The target is a bacterial TfoX N-terminal domain-containing protein.

Target sequence: MTLDRRFASVSANLVAQDPAVEQGRMLHAPGLKISGKFFAFASREDLYVKLPAARVHELLDSGAGRPCEIRKGSPMREWIRLDPIDEDACVAYVNEARDFVARQPRR

Starting antibody Fv, numbered sequentially along each chain: VH: EVQLQESGPSLVKPSQTLSLTCSVTGVEIYDDQWNWIRKFPGNKFEYMGYIDLVGQTYYNPSLKSRISFTRDTSKNQFYLKLNSVTTEDTATYYCAIGFSDIWGAGTTVTVSS VL: DVVMTQSPVSLPVSLGDQASISCRSSQSPLLSNGFSALHWFLQKPGQSPKLLIYKASNLFSGVPDRFSGSGSGTDFTFKISRVEAEDLGVYFCFQVGPDWVTFGGGTKLEIK

Predicted structure:
Amino acid sequence: MTLDRRFASVSANLVAQDPAVEQGRMLHAPGLKISGKFFAFASREDLYVKLPAARVHELLDSGAGRPCEIRKGSPMREWIRLDPIDEDACVAYVNEARDFVARQPRR
Amino acid sequence: EVQLQESGPSLVKPSQTLSLTCSVTGVEIYDDQWNWIRKFPGNKFEYMGYIDLVGQTYYNPSLKSRISFTRDTSKNQFYLKLNSVTTEDTATYYCAIGFSDIWGAGTTVTVSS
Amino acid sequence: DVVMTQSPVSLPVSLGDQASISCRSSQSPLLSNGFSALHWFLQKPGQSPKLLIYKASNLFSGVPDRFSGSGSGTDFTFKISRVEAEDLGVYFCFQVGPDWVTFGGGTKLEIK
């Protein structure tokens, strides 16, 4: 099962369980929004999630994730690129991101 | 509400670079993906590509040697650059959010010597 | 390459009639993530395109429920249950396929 199919399954389940979660309309893969903000999406077989900066540092240091860059040499503080080992890991990261973004103030 | 407005030159000479701007209100540019689409005379649409939330770009293979997208998060703007234009690039150019959910009004560009 | 065939090219109707538009693809628009990535939009003269139906059958926000979409595989249908004057314009389908995005040729909805 590809990451894109895995994320689509995780997304559909989360939208069904949590009425505050919206499925975005991404061209190649669905993304997930809460309070009008993306918190997770899949792109080119990588999972991208928005997490607190300290958590991003943790994942980078352990080698579990790779940096997301707006442009070469400019990593995003609160986004991380992941390759989850299985669906349970994907669910865990996605839920962690949802909880983080739900606590943020609206724009 | 989300609003998109395209701007740029209405006339460009062959071999020059076409540069267009999509100005966005009602949403932050880094909160979604952004698309360029063009409509040729005769109601024929062509999808040009998009930039995702983390700045990865995806270009129509027929254009990939000539096209680039950039964005400026401080100005809330999304840009198209198309190099080496010919008369076949004459079209109305639209920016759009997401899966082409909401489109701008479009800007017509004529390429003529 | 994917070929999108949209029919009819022109659809004359009387107000209050049902309208039906067909979009056929040479390859299924079903993405690896399980979505049917076929969408419908309307462009009225001098206006921006407006999304109506996404992922074959989902009504976009603010679109009246007299509009509907259906279909699977390579055959998709867009319907208006009762045509109103504000519905006149050119309807397009487009799909996100594995290679790229392809648009239908359009169907002009006009008064008889």
């Amino acid at each position: 099962m590809t990451l894109d199919r895995r994320f689509a399954s995780v997304s559909a389940n989360l939208v069904a369980q949590d009425p505050a979660v919206e499925q975005g309309r991404m061209l190649h893969a669905p993304g997930l929004k809460i309070s009008g903000k993306f918190f997770a999406f899949a792109s080119r077989e990588d999972l991208y999630v928005k997490l607190p900066a300290a958590r991003v540092h943790e994942l980078l240091d352990s080698g579990a994730g790779r940096p997301c860059e707006i442009r070469k040499g400019s990593p995003m503080r609160e986004w991380i690129r992941l390759d989850p080992i299985d669906e349970d890991a994907c669910v865990a990261y996605v839920n962690e991101a949802r909880d983080f973004v739900a606590r943020q103030p609206r724009r | 509400e989300v609003q998109l407005q395209e701007s740029g030159p209405s006339l460009v000479k062959p071999s020059q670079t076409l540069s267009l701007t999509c100005s966005v209100t009602g949403v932050e540019i880094y909160d979604d993906q952004w698309n360029w689409i063009r409509k040729f005379p005769g109601n024929k649409f062509e999808y040009m590509g998009y930039i995702d939330l983390v700045g990865q770009t995806y270009y129509n293979p027929s254009l990939k040697s000539r096209i680039s997208f950039t964005r400026d998060t401080s100005k809330n703007q999304f840009y198209l650059k198309l190099n080496s234009v010919t008369t076949e690039d004459t079209a109305t150019y639209y920016c759009a959010i997401g899966f082409s959910d909401i489109w701008g009004a479009g800007t017509t560009v004529t390429v003529s010597s | 390459d994917v070929v999108m065939t949209q029919s009819p090219v022109s659809l004359p109707v009387s107000l209050g009639d049902q309208a039906s538009i067909s979009c056929r693809s040479s390859q299924s628009p079903l993405l690896s993530n399980g979505f049917s990535a076929l969408h419908w939009f309307l462009q009225k003269p001098g206006q921006s395109p407006k999304l109506l139906i996404y992922k074959a059958s989902n009504l976009f926000s603010g679109v009246p429920d007299r509009f509907s979409g259906s279909g699977s595989g390579t055959d998709f249908t867009f319907k208006i249950s009762r045509v109103e004057a504000e519905d006149l314009g050119v309807y397009f389908c487009f799909q996100v396929g594995p290679d790229w995005v392809t648009f239908g040729g359009g169907t002009k909805l006009e008064i008889k």

All structures and outcomes here are computed predictions, and none has been tested experimentally.

What happens when heavy-chain D to R at position 32 is paired with G to D at position 98? D32 forms a salt bridge with target K33 and rests against F38, while G98 grazes target R25. The variant is predicted to bind worse and has no reliable pose. Arginine may repel K33, though either mutation could be responsible. The starting design remains the incumbent, the design on which each variant is built and against which it is judged.

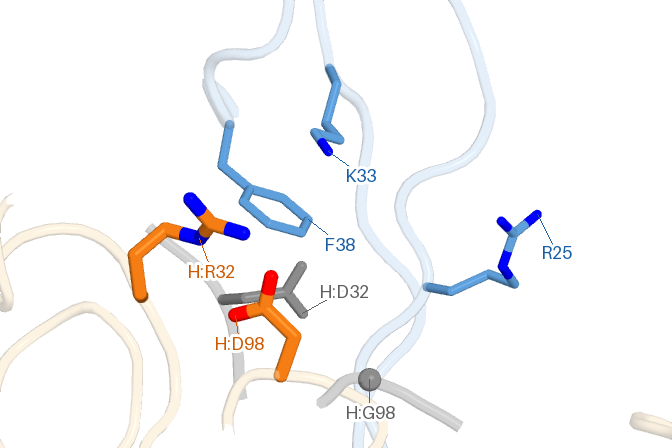
Heavy-chain D32R and G98D with target R25, K33 and F38, showing old side chains in gray, new ones in orange and target residues in blue. Dashes in these pictures mark polar contacts in a single prediction; the discussion ignores those that don't recur across predictions.

Does heavy-chain T to I at position 57 matter, when the threonine only brushes target R44? It is predicted to destabilize the complex and is discarded. The model cannot place the variant confidently, and so faint a contact does not explain the loss.

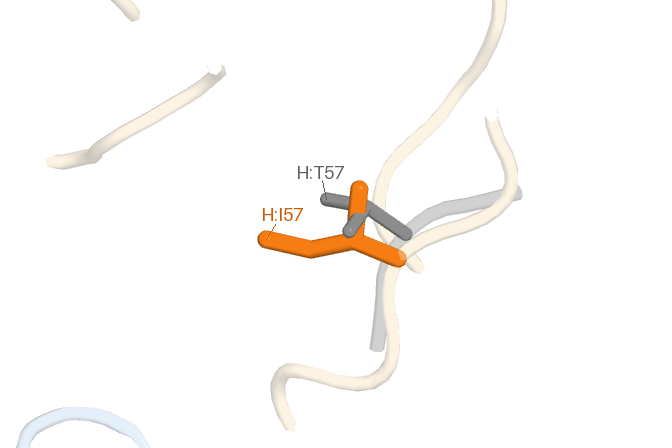
Heavy-chain T57I, with no target residue close enough to be drawn.

How about heavy-chain V to D at position 27 with D to W at position 31? V27 packs against target R107, and D31 lies at the fringe of target F38 and R107. The pair is predicted to be severely damaging and is dropped. No dependable pose emerges, but lost valine packing or crowding by tryptophan could contribute.

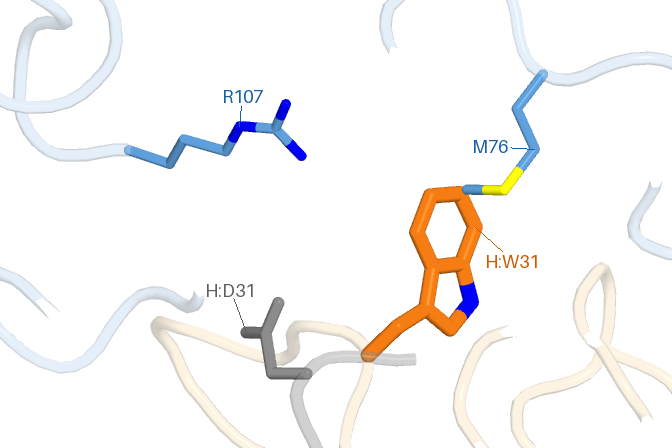
Heavy-chain D31W with target M76 and R107.

What does heavy-chain L to H at position 53 do? This CDR-H2 leucine sits against target M26, F38 and F41. The mutation is predicted to diminish binding sharply, so leucine stays. The pose becomes uncertain, plausibly because a polar ring is a poor match for a patch of methionine and phenylalanines.

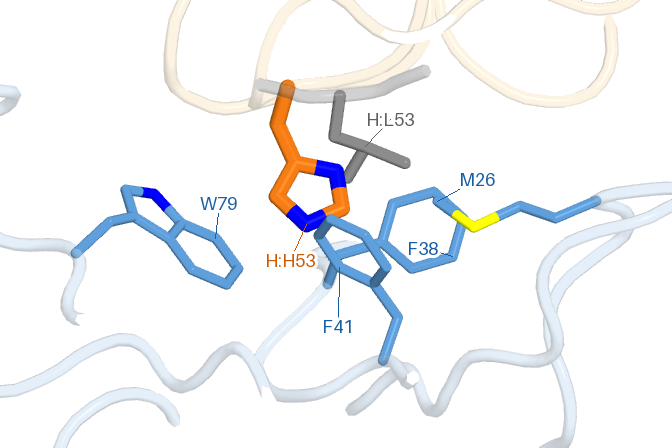
Heavy-chain L53H with target M26, F38, F41 and W79.

And heavy-chain D to V at position 32, the residue that pairs with target K33 and touches F38? This variant is predicted to bind far worse and is rejected. Its placement is unresolved, but with the mutation tested alone, the likely lesson is that a hydrophobic side chain cannot replace the charge pair in this design.

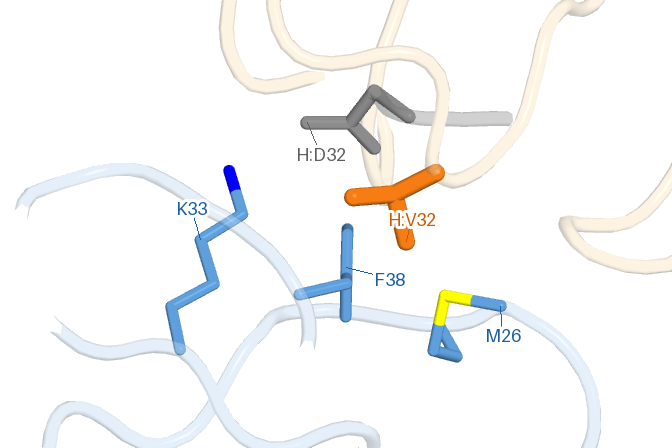
Heavy-chain D32V laid onto the earlier design's pose, with target M26, K33 and F38.

What follows from heavy-chain D to R at position 31 plus light-chain L to I at position 31? The aspartate skims target F38 and R107, and the leucine skims target H28. Predicted binding is diminished, and neither is kept. There is no trustworthy pose, although a positive charge near R107 may be unwelcome.

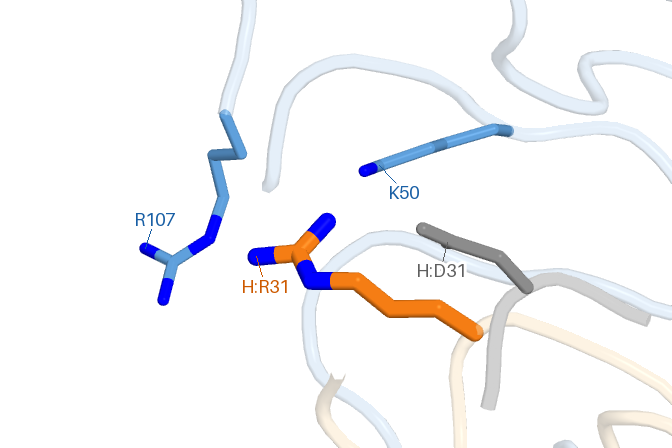
Heavy-chain D31R with target K50 and R107.

Consider heavy-chain Y to Q at position 58 with light-chain S to E at position 32: how do they fare? Y58 hydrogen-bonds to target S43 and packs against R44, while S32 lightly touches target D4 and R5. The combination is predicted to be damaging and is set aside. With the pose in doubt, the missing aromatic ring is only one suspect.

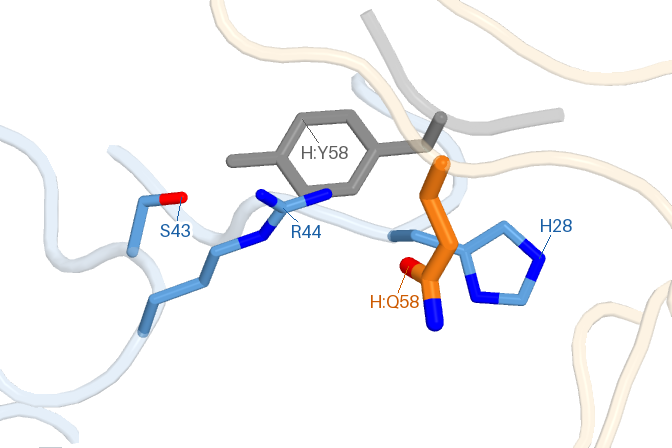
Heavy-chain Y58Q with target H28, S43 and R44.

What if heavy-chain Y to G at position 58 accompanies D to Y at position 101? Y58 still engages target S43 and R44, and D101 just reaches target R25. The complex is predicted to be destabilized, so the incumbent stands. Again no firm pose appears. Both replacements of Y58 suggest that its ring is useful, but neither was tested alone.

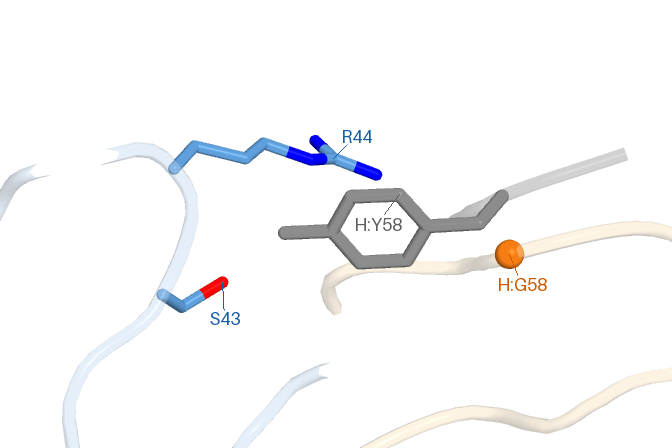
Heavy-chain Y58G with target S43 and R44.

How does the interface respond to heavy-chain D to F at position 52 and F to I at position 99? D52 grazes target F41, while F99 packs against target R25 and L27. The pair is predicted to be tolerated, with no clear gain, and is not adopted. In a shifted pose, F52 meets target M26, F38 and F41, but I99 only skims R25. Heavy-chain Y50 and Q56 lose hydrogen bonds to target H28 and Y48, so gains and losses may cancel.

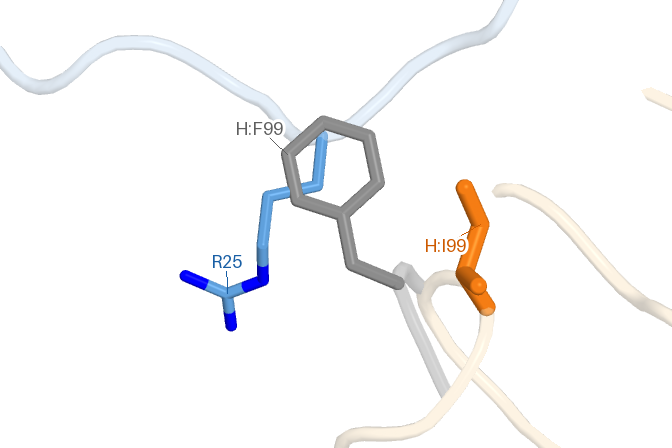
Heavy-chain F99I with target R25, the old binder laid onto the new pose.

What comes of heavy-chain D to G at position 52 with light-chain F to M at position 35? The old residues make only glancing contact, with target F41 and Q23 respectively. The variant is predicted to bind worse and is abandoned. It has no convincing pose, and these contacts offer little explanation.

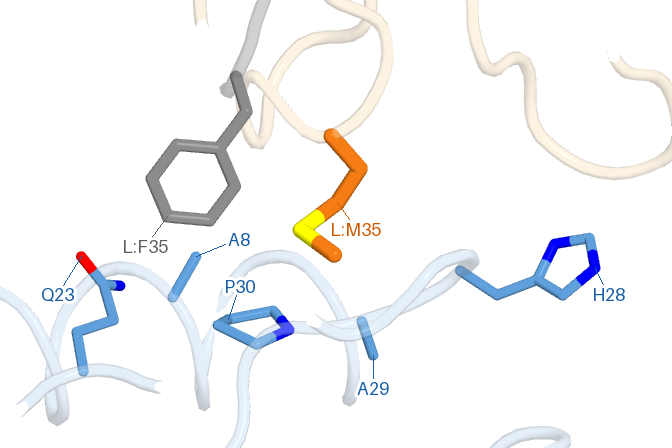
Light-chain F35M laid onto the earlier design's pose, with target A8, Q23, H28, A29 and P30.

What about light-chain F to S at position 35 alone, where the ring brushes target Q23? This is predicted to diminish binding, so phenylalanine remains. The binder's position is unclear. Perhaps the ring supports its own loop, a role that target contacts would not reveal.

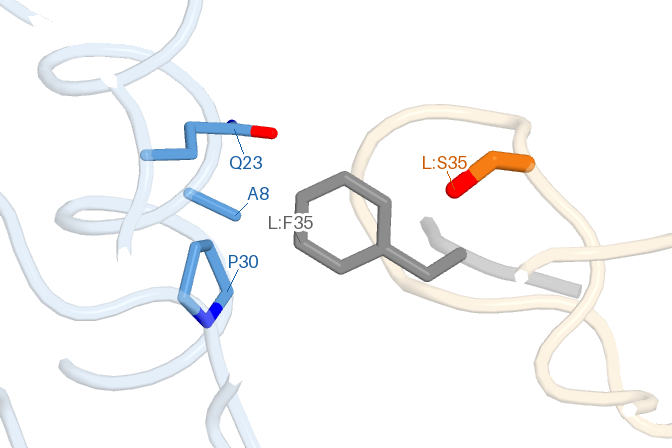
Light-chain F35S with target A8, Q23 and P30.

What does light-chain F to E at position 60 bring? The phenylalanine, in CDR-L2, lies against target R25. The mutation is predicted to boost binding, and this variant becomes the incumbent. E60 forms a salt bridge with R25, suggesting that the arginine is better served here by an opposite charge than by a ring.

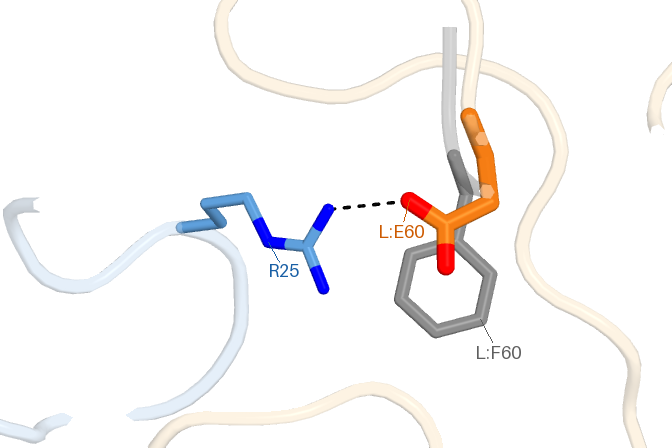
Light-chain F60E with target R25, the old binder laid onto the new pose.

How does light-chain V to S at position 96 play out, given that the valine now packs against target L27 and H28? It is predicted to be advantageous and joins E60 in the incumbent. S96 barely reaches target M26 and H28, but heavy-chain Q33 gains a hydrogen bond to the H28 backbone and heavy-chain D101 meets M26. The smaller side chain may let this target loop settle better, despite lost packing on target C68 and M76.

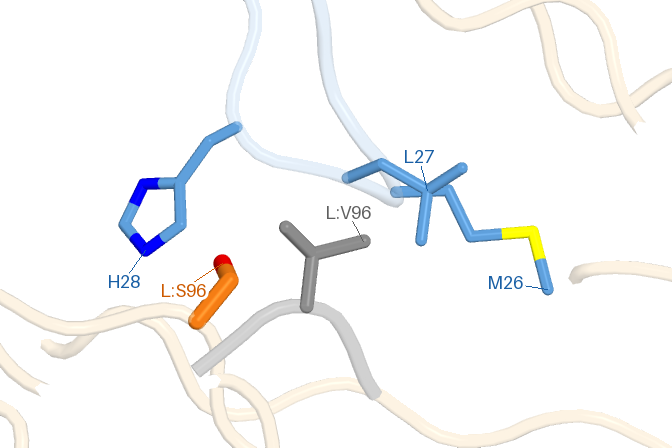
Light-chain V96S with target M26, L27 and H28.

What is the effect of heavy-chain S to L at position 100 with light-chain D to E at position 99? S100 has no consistent target contact, and D99 grazes target H28. The pair is predicted to destabilize the complex and is left behind. L100 reaches target L27, while E99 has no regular partner. The pose shifts, adding packing on target W79 but breaking the heavy-chain D32 salt bridge and Q33 hydrogen bond, which may be the greater cost.

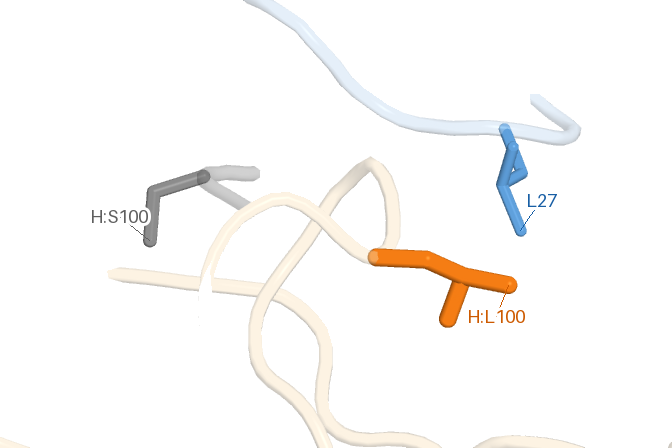
Heavy-chain S100L with target L27, the old binder laid onto the new pose.

Where do heavy-chain E to D at position 28 and Q to Y at position 56 lead? E28 has no steady partner, while Q56 now touches and hydrogen-bonds to target R44. This variant is predicted to bind better, and both mutations enter the incumbent. D28 still lacks a steady contact, and Y56 packs against R44, a pairing that often suits aromatic rings. As the pose shifts, heavy-chain D31 forms a salt bridge with target K37, and heavy-chain Q33 moves its hydrogen bond to the target L27 backbone. Neither mutation can be credited alone.

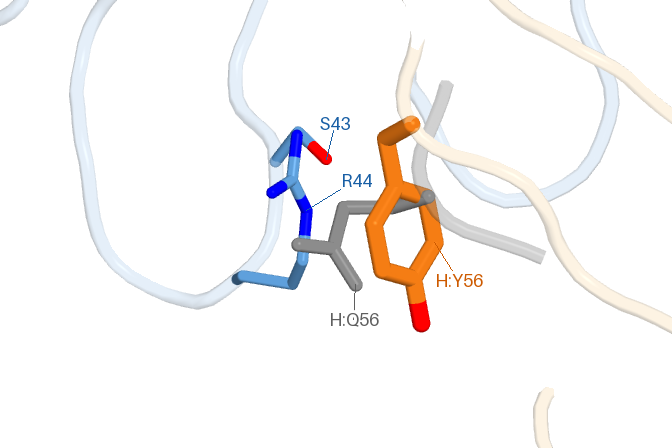
Heavy-chain Q56Y with target S43 and R44.

What results from heavy-chain Y to E at position 30 and D to E at position 101? Y30 rests on target I70, and D101 now has no stable contact. Together they are predicted to be damaging, leaving the incumbent unchanged. E101 reaches target R25, but E30 finds no lasting partner and heavy-chain Y50 loses its hydrogen bond to target H28. Trading a ring for a charge beside isoleucine is a plausible cause.

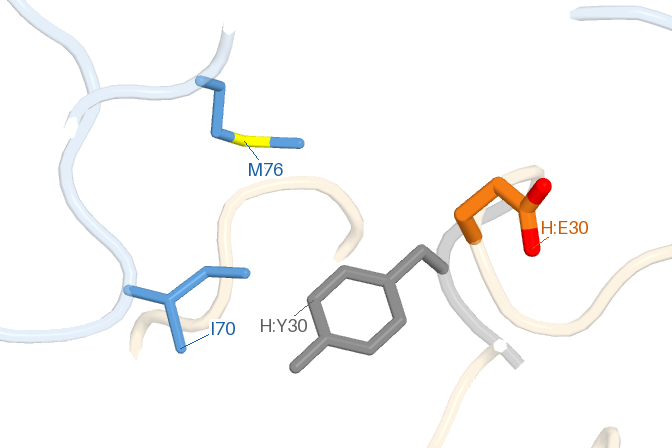
Heavy-chain Y30E with target I70 and M76.

And if heavy-chain D to E at position 101 comes with L to I at position 53? D101 lacks a regular partner, while L53 contacts target M26, F38, F41 and W79. The pair is predicted to stabilize the complex, and both are kept. I53 retains those hydrophobic neighbors, E101 packs against target R25, and heavy-chain Y30 gains target M76, although the salt bridge to K37 is lost. Isoleucine may fit better, or glutamate's longer reach may help; their contributions cannot be separated.

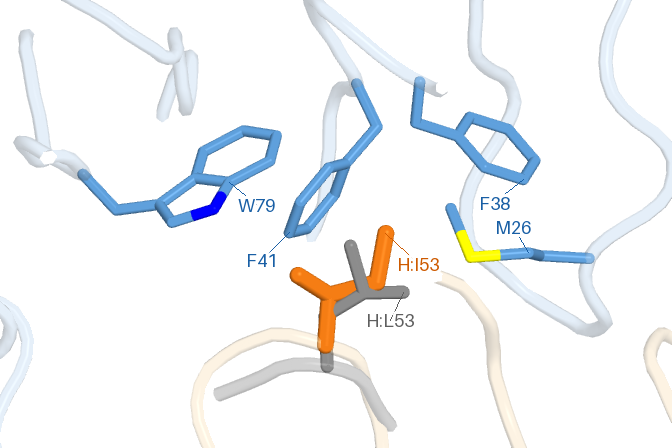
Heavy-chain L53I with target M26, F38, F41 and W79.

This variant is the best overall and is predicted to bind far better than the starting design, with a confidently modelled interface. It carries heavy-chain D28, I53, Y56 and E101, and light-chain E60 and S96.

Final sequence: VH: EVQLQESGPSLVKPSQTLSLTCSVTGVDIYDDQWNWIRKFPGNKFEYMGYIDIVGYTYYNPSLKSRISFTRDTSKNQFYLKLNSVTTEDTATYYCAIGFSEIWGAGTTVTVSS VL: DVVMTQSPVSLPVSLGDQASISCRSSQSPLLSNGFSALHWFLQKPGQSPKLLIYKASNLESGVPDRFSGSGSGTDFTFKISRVEAEDLGVYFCFQSGPDWVTFGGGTKLEIK

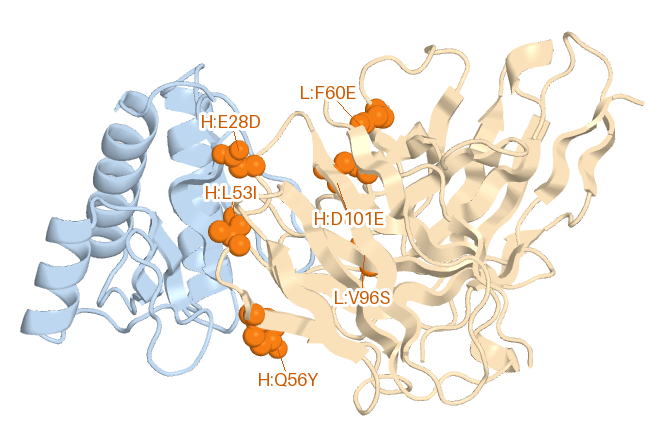
The final complex, with the target pale blue, the binder pale orange and side chains that differ from the start as orange spheres.

The predictions favor a hydrophobic center. Heavy-chain I53 and V54 together cover target M26, F38, F41, Y48, C68, M76 and W79, with heavy-chain Y30 alongside on target I70 and M76. The target loop from R25 to H28 is held by heavy-chain aromatics Y47, Y50, Y58 and F99, a backbone hydrogen bond from heavy-chain Q33, and light-chain G97 and V101. Small, polar serine is preferred to valine at light-chain position 96.

Around this center, the modelled complex pairs target arginines with acids: R25 with light-chain E60, R44 with heavy-chain D52, and R107 with heavy-chain D28. Heavy-chain Y56 and E101 add packing on R44 and R25, respectively.

The predictions argue against histidine at heavy-chain position 53 and against shrinking light-chain F35 to serine. They also caution against replacing heavy-chain T57 or D32, although the D32 salt bridge is not among the final contacts. Removing the rings of heavy-chain Y30 or Y58 looks unfavorable too, on the weaker evidence of paired mutations.